Q: The target is an XRE family transcriptional regulator from Eubacteriales, possibly a single domain of it.

Target sequence: MDVKKSEIAEEISRLCEERNITSYELAKRSGLQESSVRNMFQKGTTPTYRTLLKMCEGLGLTIPQFFDRSSFLEKLPTEEKELMSIYLKLDQKDRGHLVAYARKLIAQNEKETTL

Starting binder: SERERIEERAERAYQAMLNFHSRGRAALRSVKSERAKRQLKRVMRIAYFLFLLAFSFFEERLRELQ

In silico complex, binder last:
């Protein structure tokens, strides 16, 4: 069977198991229909951003915190092209904020890695 | 609305990150030098940080508009 199940759906399921939360309870906390959450787990579909945001709120997480818990970091792609594509899709204001914040974090990381 | 515009941008960034993740796993398999593999992972980590920064920004903006 060609299984292309979402790593995101799997991580949400894992978090629910850790916290002893059913799909019914997650749906209730997230303002989602139980069938939608159950179908996501059964079919392994990737949630939309809006759905993921609601589920993370129900779990008491931000989306960055959710991804920081996953193994996404160690498996990330070749990427300058895709990063540039994201940058081009943002408007001028959001581009400026993104770059400024990234520079702030780079400066912090350099201080932390100094012996 | 302003909220809908922010959600649309966040959705695009989220889908771009998912594409990065999917394609880069394949790219890492094609790289044979350990040095090149380390450099690729480093570039990927920077890209991942930028995605997470964007999501932090979008979430803050969406919270402000509630």
């Amino acid at each position: 069977m060609d299984v292309k199940k979402s790593e995101i759906a799997e991580e949400i399921s894992r978090l629910c198991e850790e916290r002893n939360i059913t799909s019914y309870e997650l749906a209730k906390r997230s303002g989602l229909q139980e069938s939608s959450v159950r179908n996501m787990f059964q079919k392994g579909t990737t949630p939309t951003y809006r759905t993921l945001l609601k589920m993370c709120e129900g779990l008491g997480l931000t989306i960055p915190q959710f991804f920081d818990r996953s193994s996404f970091l160690e498996k990330l792609p070749t990427e300058e092209k895709e990063l540039m594509s994201i940058y081009l899709k943002l408007d001028q204001k959001d581009r400026g904020h993104l770059v400024a914040y990234a520079r702030k974090l780079i400066a912090q990381n350099e201080k932390e890695t100094t012996l | 609305s302003e909220r809908e515009r922010i959600e649309e941008r966040a959705e695009r960034a989220y889908q771009a990150m998912l594409n990065f993740h999917s394609r880069g796993r394949a790219a890492l398999r094609s790289v044979k030098s350990e040095r090149a593999k380390r450099q690729l992972k480093r570039v990927m980590r920077i890209a991942y940080f930028l995605f997470l920064l964007a999501f932090s920004f979008f979430e803050e903006r969406l919270r402000e508009l509630q």

A: All structures and binding effects here are model predictions, with nothing measured.

Q: In the binder's first helix, A10 rests against target Y49, while H21 hydrogen-bonds to target E7 and touches F72. Should A10G+H21Q be considered a predicted gain of binding?

A: Yes, and it becomes the parent. G10 only grazes Y49, while Q21 bonds to the target's F72 backbone and touches F72 and L73. The binder shifts: its R25 also bonds to that backbone, its E7 pairs with target R50, and its F55 reaches Y49. This reseating may matter more than either side chain.

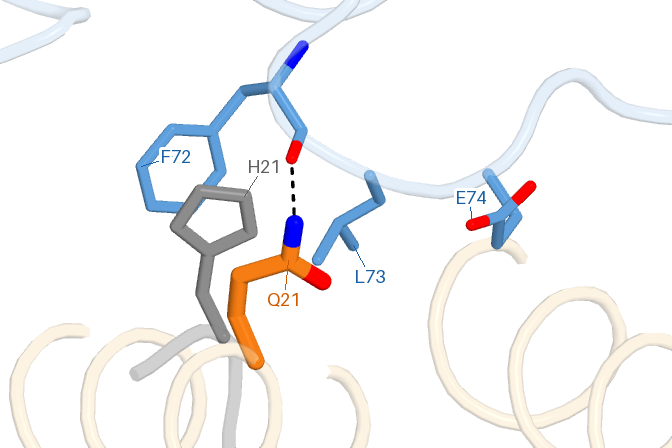
H21Q near target F72, L73 and E74, with the old binder laid onto the new pose, the old side chain gray, the new orange and target residues blue. Only one of the repeated predictions is pictured each time, with dashes for its possible hydrogen bonds; a bond that most other predictions lack is treated as absent in the text.

Q: In the second helix, K41 touches target E74, Y48 bonds to the F67 backbone and contacts F67, L73 and L76, and F58 grazes Y49. Would K41R+Y48N+F58L be a stronger or weaker candidate?

A: Stronger, the model suggests, so it is the new parent. R41 forms a salt bridge with target E74, N48 bonds to E74's backbone and touches L73, and L58 stays marginal. Binder L52 also reaches L73. Polar pairing with this loop plausibly helps, though no mutation is isolated.

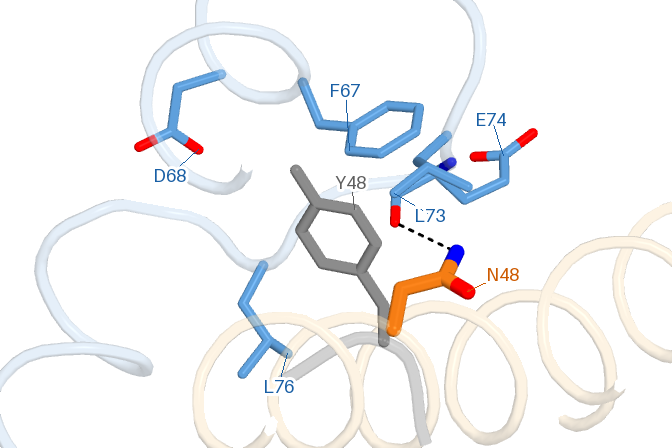
Y48N with target F67, D68, L73, E74 and L76.

Q: First-helix Y14 lies against target I8, P47, T48, Y49 and L52, bonding to P47's backbone. The binder's own L52, in the second helix, covers target P64, F67 and L73. Where does Y14A+L52N stand in the predictions?

A: Far behind the parent. A14 makes no lasting contact, N52 touches P64 and bonds to target D68, and the binder moves. Stripping two largely hydrophobic patches probably costs more than a hydrogen bond repays.

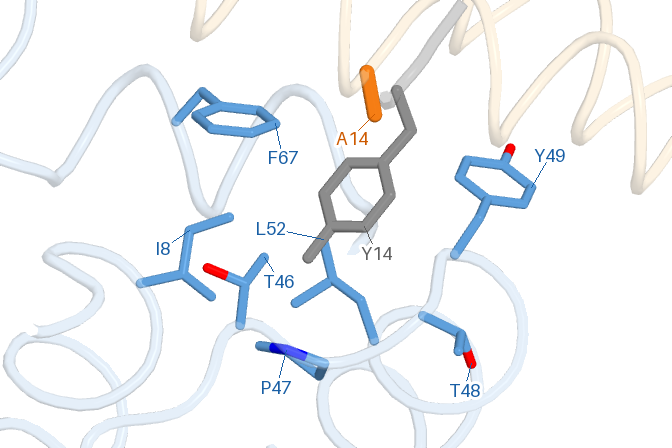
Y14A with target I8, T46, P47, T48, Y49, L52 and F67.

Q: In the first helix, E7 pairs with target R50, and E11 touches Y49 and bonds to its backbone. Second-helix R45 pairs with target E74 and lines K75 and L76. Does E7W+E11W+R45H bring stronger predicted binding?

A: No, much weaker. W7 lies against target Y49, R50 and L53, W11 hardly meets Y49, and H45 touches K75 and K81. Both salt bridges go, and binder F49 loses target L76 and K81. The blame cannot be apportioned.

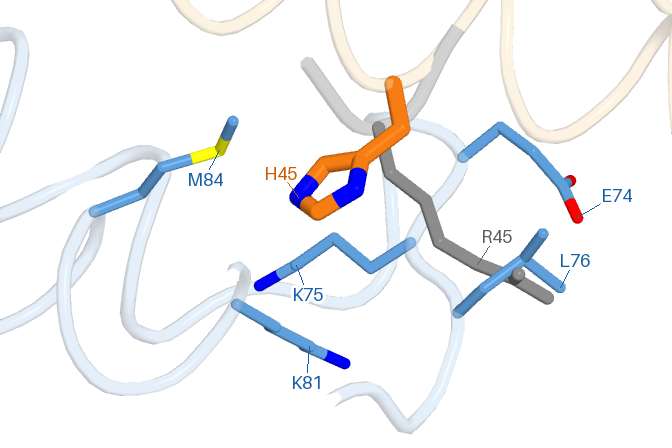
R45H with target E74, K75, L76, K81 and M84.

Q: Q21 holds the target's F72 backbone, L52 covers P64, F67 and L73, and second-helix S56 skims P64. Would the binder be expected to bind better or worse after Q21Y+L52M+S56N?

A: Neither, so the parent stays. Y21 bonds to target E7 while touching F72 and L73, M52 retains P64 and F67, and N56 remains peripheral. The new bond may offset those lost to F72's backbone.

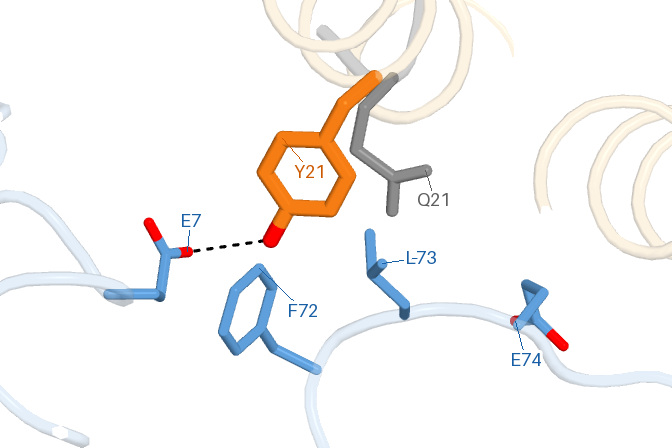
Q21Y with target E7, F72, L73 and E74.

Q: First-helix L18 touches target F72, and second-helix F55 sits against Y49, I63 and P64. Is L18Y+F55V a predicted gain?

A: No, a large loss. Y18 adds target I8 and a hydrogen bond to T46, but V55 keeps only P64, and binder R45 loses its salt bridge. Valine may underfill its site, or tyrosine may disturb the fit.

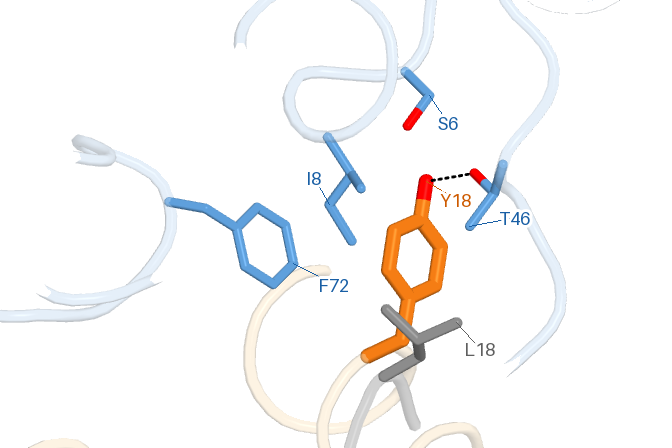
L18Y with target S6, I8, T46 and F72.

Q: Binder E7 pairs with target R50, and L58 grazes Y49. Would E7Q+L58V make a stronger or weaker candidate?

A: It is predicted to be equivalent. Q7 hydrogen-bonds to R50 and V58 still grazes Y49, so the charge at position 7 seems dispensable.

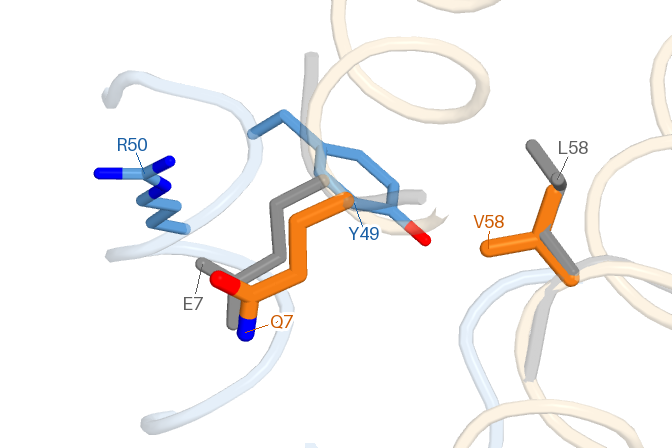
E7Q and L58V with target Y49 and R50.

Q: First-helix R5 and R9 have no lasting target contact. Where does R5A+R9E stand?

A: Level with the parent in the model. Neither replacement engages the target, which probably explains why the charge change is tolerated.

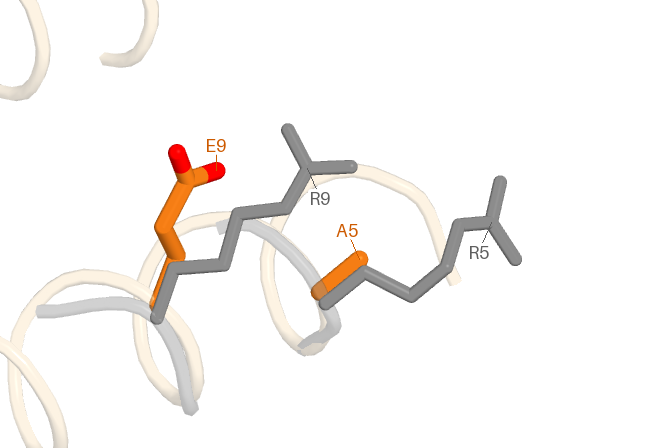
R5A and R9E, with no target residue near enough to draw.

Q: In the second helix, R42 has no stable contact, M44 touches target E74, and F55 meets Y49, I63 and P64. Does R42L+M44D+F55W strengthen predicted binding?

A: No, it fares far worse, and the model cannot place the binder reliably. Aspartate might repel E74 and tryptophan might crowd its site, but there are no dependable contacts to check.

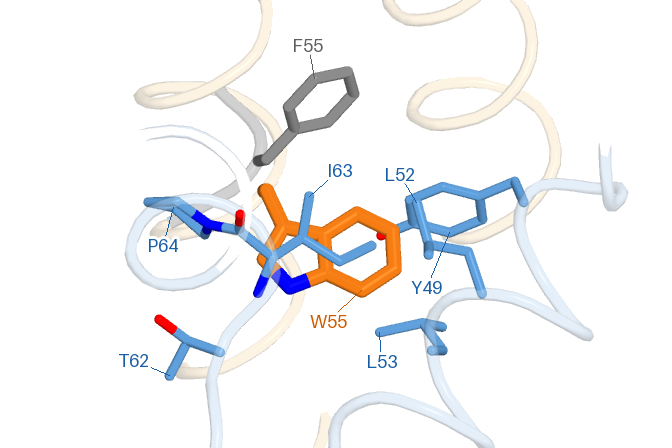
F55W laid onto the parent's pose, with target Y49, L52, L53, T62, I63 and P64.

Q: Y14 spans target I8 and P47 through Y49, plus L52. L18 touches F72, and second-helix L53 skims target L88. Is binding expected to be better or worse after Y14Q+L18I+L53M?

A: Worse. Q14 bonds to the target's P47 and Y49 backbones but rests only against Y49. I18 adds I8, and M53 reaches Y87. Hydrogen bonds apparently cannot replace the ring's broad coverage.

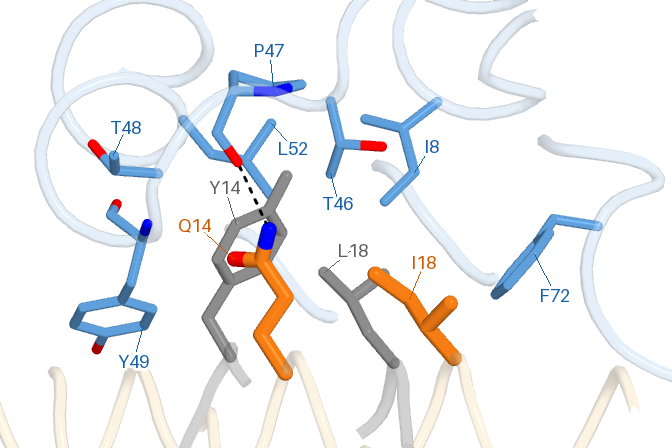
Y14Q and L18I with target I8, T46, P47, T48, Y49, L52 and F72.

Q: G10 grazes target Y49, Y14 bonds to P47's backbone, and second-helix L62 skims target L53. Should G10S+Y14F+L62K count as a predicted gain?

A: No, it loses ground. S10 presses on Y49 and K62 stays marginal. F14 keeps most ring contacts but loses P47, and binder F55 loses P64. The missing hydroxyl is a likely cause, though serine could also alter the seating.

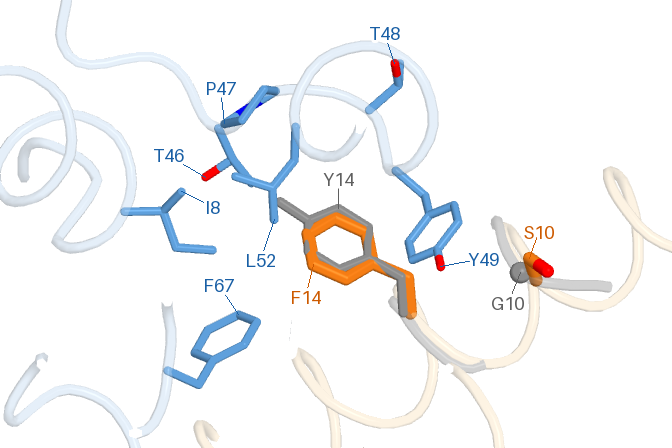
Y14F and G10S with target I8, T46, P47, T48, Y49, L52 and F67.

Q: Binder E7 and R45 form salt bridges with target R50 and E74, respectively. Would E7D+R45Q be a stronger or weaker candidate?

A: Neither, by prediction. D7 scarcely reaches R50, while Q45 still lines target E74, K75 and L76 and bonds to K75's backbone. Neither bridge looks essential, at least while position 45 follows the loop.

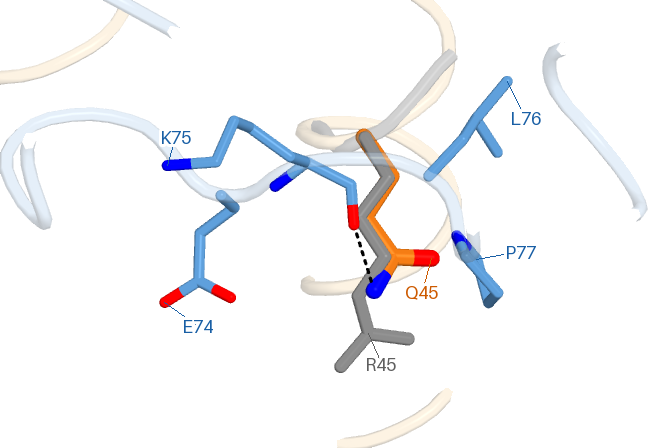
R45Q with target E74, K75, L76 and P77.

Q: E11 bonds to the target's Y49 backbone, and L52 covers P64, F67 and L73. Where does E11R+L52M stand?

A: Its predicted binding matches the parent's. R11 only brushes Y49, so that bond seems expendable. M52 keeps all three contacts, as suits a similarly sized hydrophobic residue.

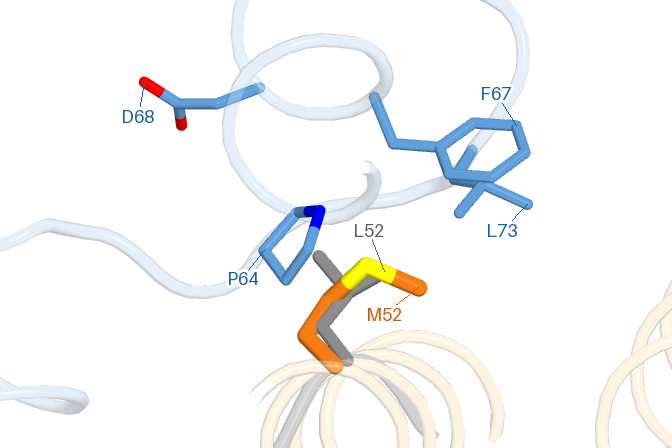
L52M with target P64, F67, D68 and L73.

Q: Q21 touches target F72 and L73 and bonds to F72's backbone, while first-helix S30 has no lasting contact. Does Q21N+S30R strengthen predicted binding?

A: No, it is about the same. The shorter N21 retains only L73, and R30 stays uninvolved. Glutamine's hydrogen bond therefore seems optional in this parent.

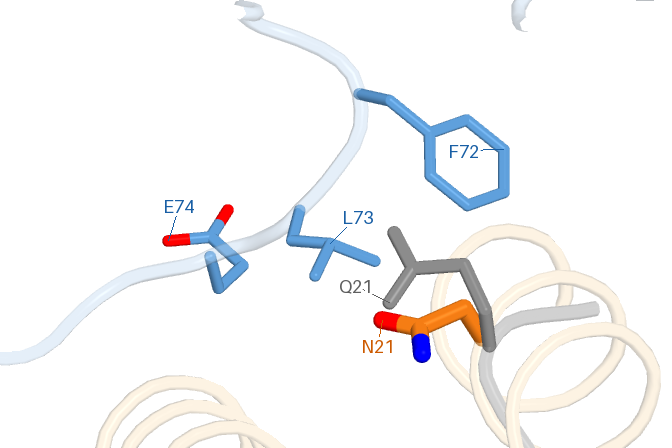
Q21N with target F72, L73 and E74.

Q: M44 touches target E74, and L52 covers P64, F67 and L73. Would binding be better or worse after M44R+L52A?

A: Far worse, the model indicates. R44 pairs with E74, but binder R41 loses its own bridge there. A52 touches target P64 and M84, giving up F67 and L73. Since methionine is tolerated at 52, lost hydrophobic bulk is a plausible cause.

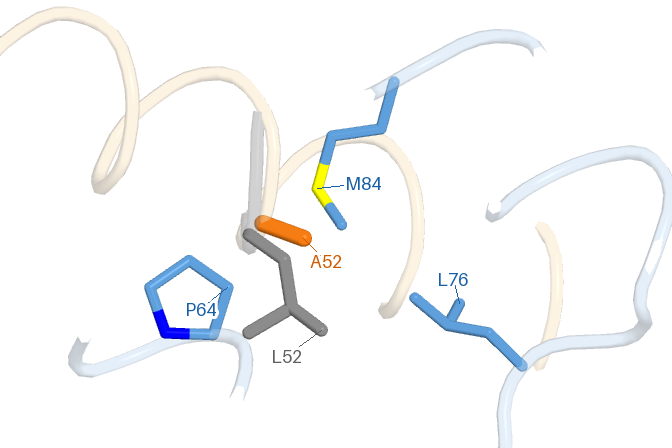
L52A with target P64, L76 and M84, the old binder laid onto the new pose.

Q: First-helix M17 rests on target F67 and L73, and binder L53 skims L88. Is M17S+L53F a predicted gain?

A: No, a large loss. S17 disengages, while F53 meets target M84, Y87 and L88. Binder R41, M44 and R45 all lose contacts with E74. A gap at 17 or added bulk at 53 may unsettle the loop.

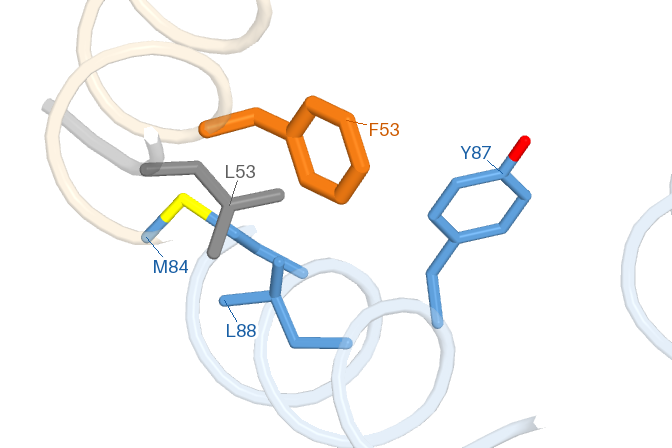
L53F with target M84, Y87 and L88.

Q: M17 touches target F67 and L73, and second-helix F49 nestles among L76, K81, M84 and L88. Would M17Y+F49L be a stronger or weaker candidate?

A: Much weaker in the prediction. Y17 keeps only F67, L49 merely brushes target F72, and the binder shifts. Phenylalanine may anchor that patch, though tyrosine at 17 could also force the move.

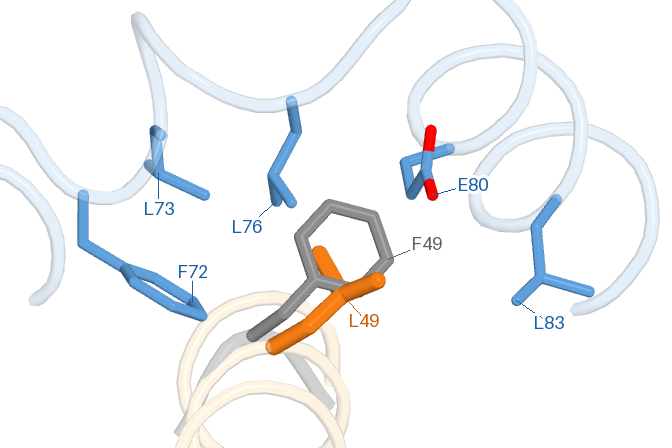
F49L with target F72, L73, L76, E80 and L83, the old binder laid onto the new pose.

Q: R45 lines target E74 through L76. Second-helix E59 touches target L53, T62 and I63 and bonds to I63's backbone. Where does R45K+E59S stand?

A: Behind the parent, as predicted by the model. K45 only skims the loop, S59 touches just P64, and binder R41 and M44 lose E74. Serine is probably too short to replace glutamate, though the loosened loop may contribute.

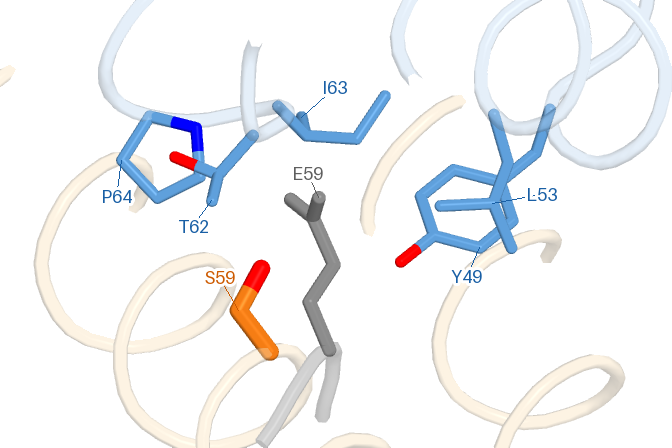
E59S with target Y49, L53, T62, I63 and P64.

Q: Which design is best overall?

A: The one carrying A10G+H21Q+K41R+Y48N+F58L, predicted to bind far better than the start, with a confidently modelled interface.

Final binder: SERERIEERGERAYQAMLNFQSRGRAALRSVKSERAKRQLRRVMRIANFLFLLAFSFLEERLRELQ

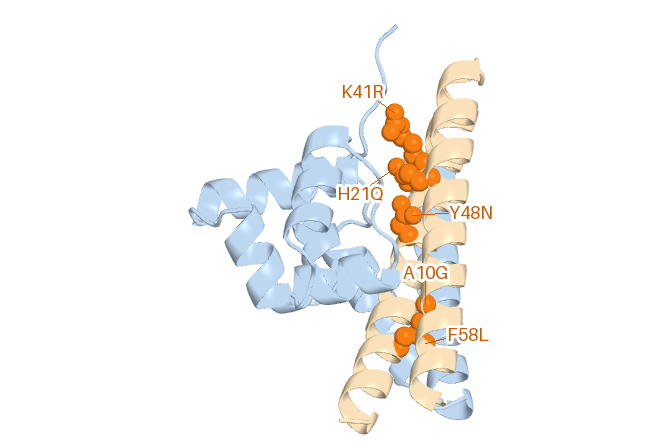
The final complex, with the target pale blue, the binder pale orange and side chains differing from the start as orange spheres.

Q: What does this target want from a binder?

A: The predictions favor a broad hydrophobic face with polar anchors, though mutations always come in groups, so individual roles are inferred. Binder position 14 suits tyrosine, whose ring covers target I8 and Y49 and whose hydroxyl can bond to P47's backbone. Methionine at 17 and leucine or methionine at 52 cover target F67 and L73. Phenylalanine fits at 49, against target L76, M84 and L88, and at 55, against Y49, I63 and P64.

Around the target's E74 loop, the model favors binder R41, N48, and arginine or glutamine at 45, while binder E59 holds the I63 backbone. Binder positions 5, 7, 9, 11, 21, 30 and 58 tolerate at least some change. The predictions discourage shrinking the hydrophobic anchors or making them polar, and bulkier aromatics at 7, 11, 17, 18, 53 or 55 appear only in mutants expected to bind much worse.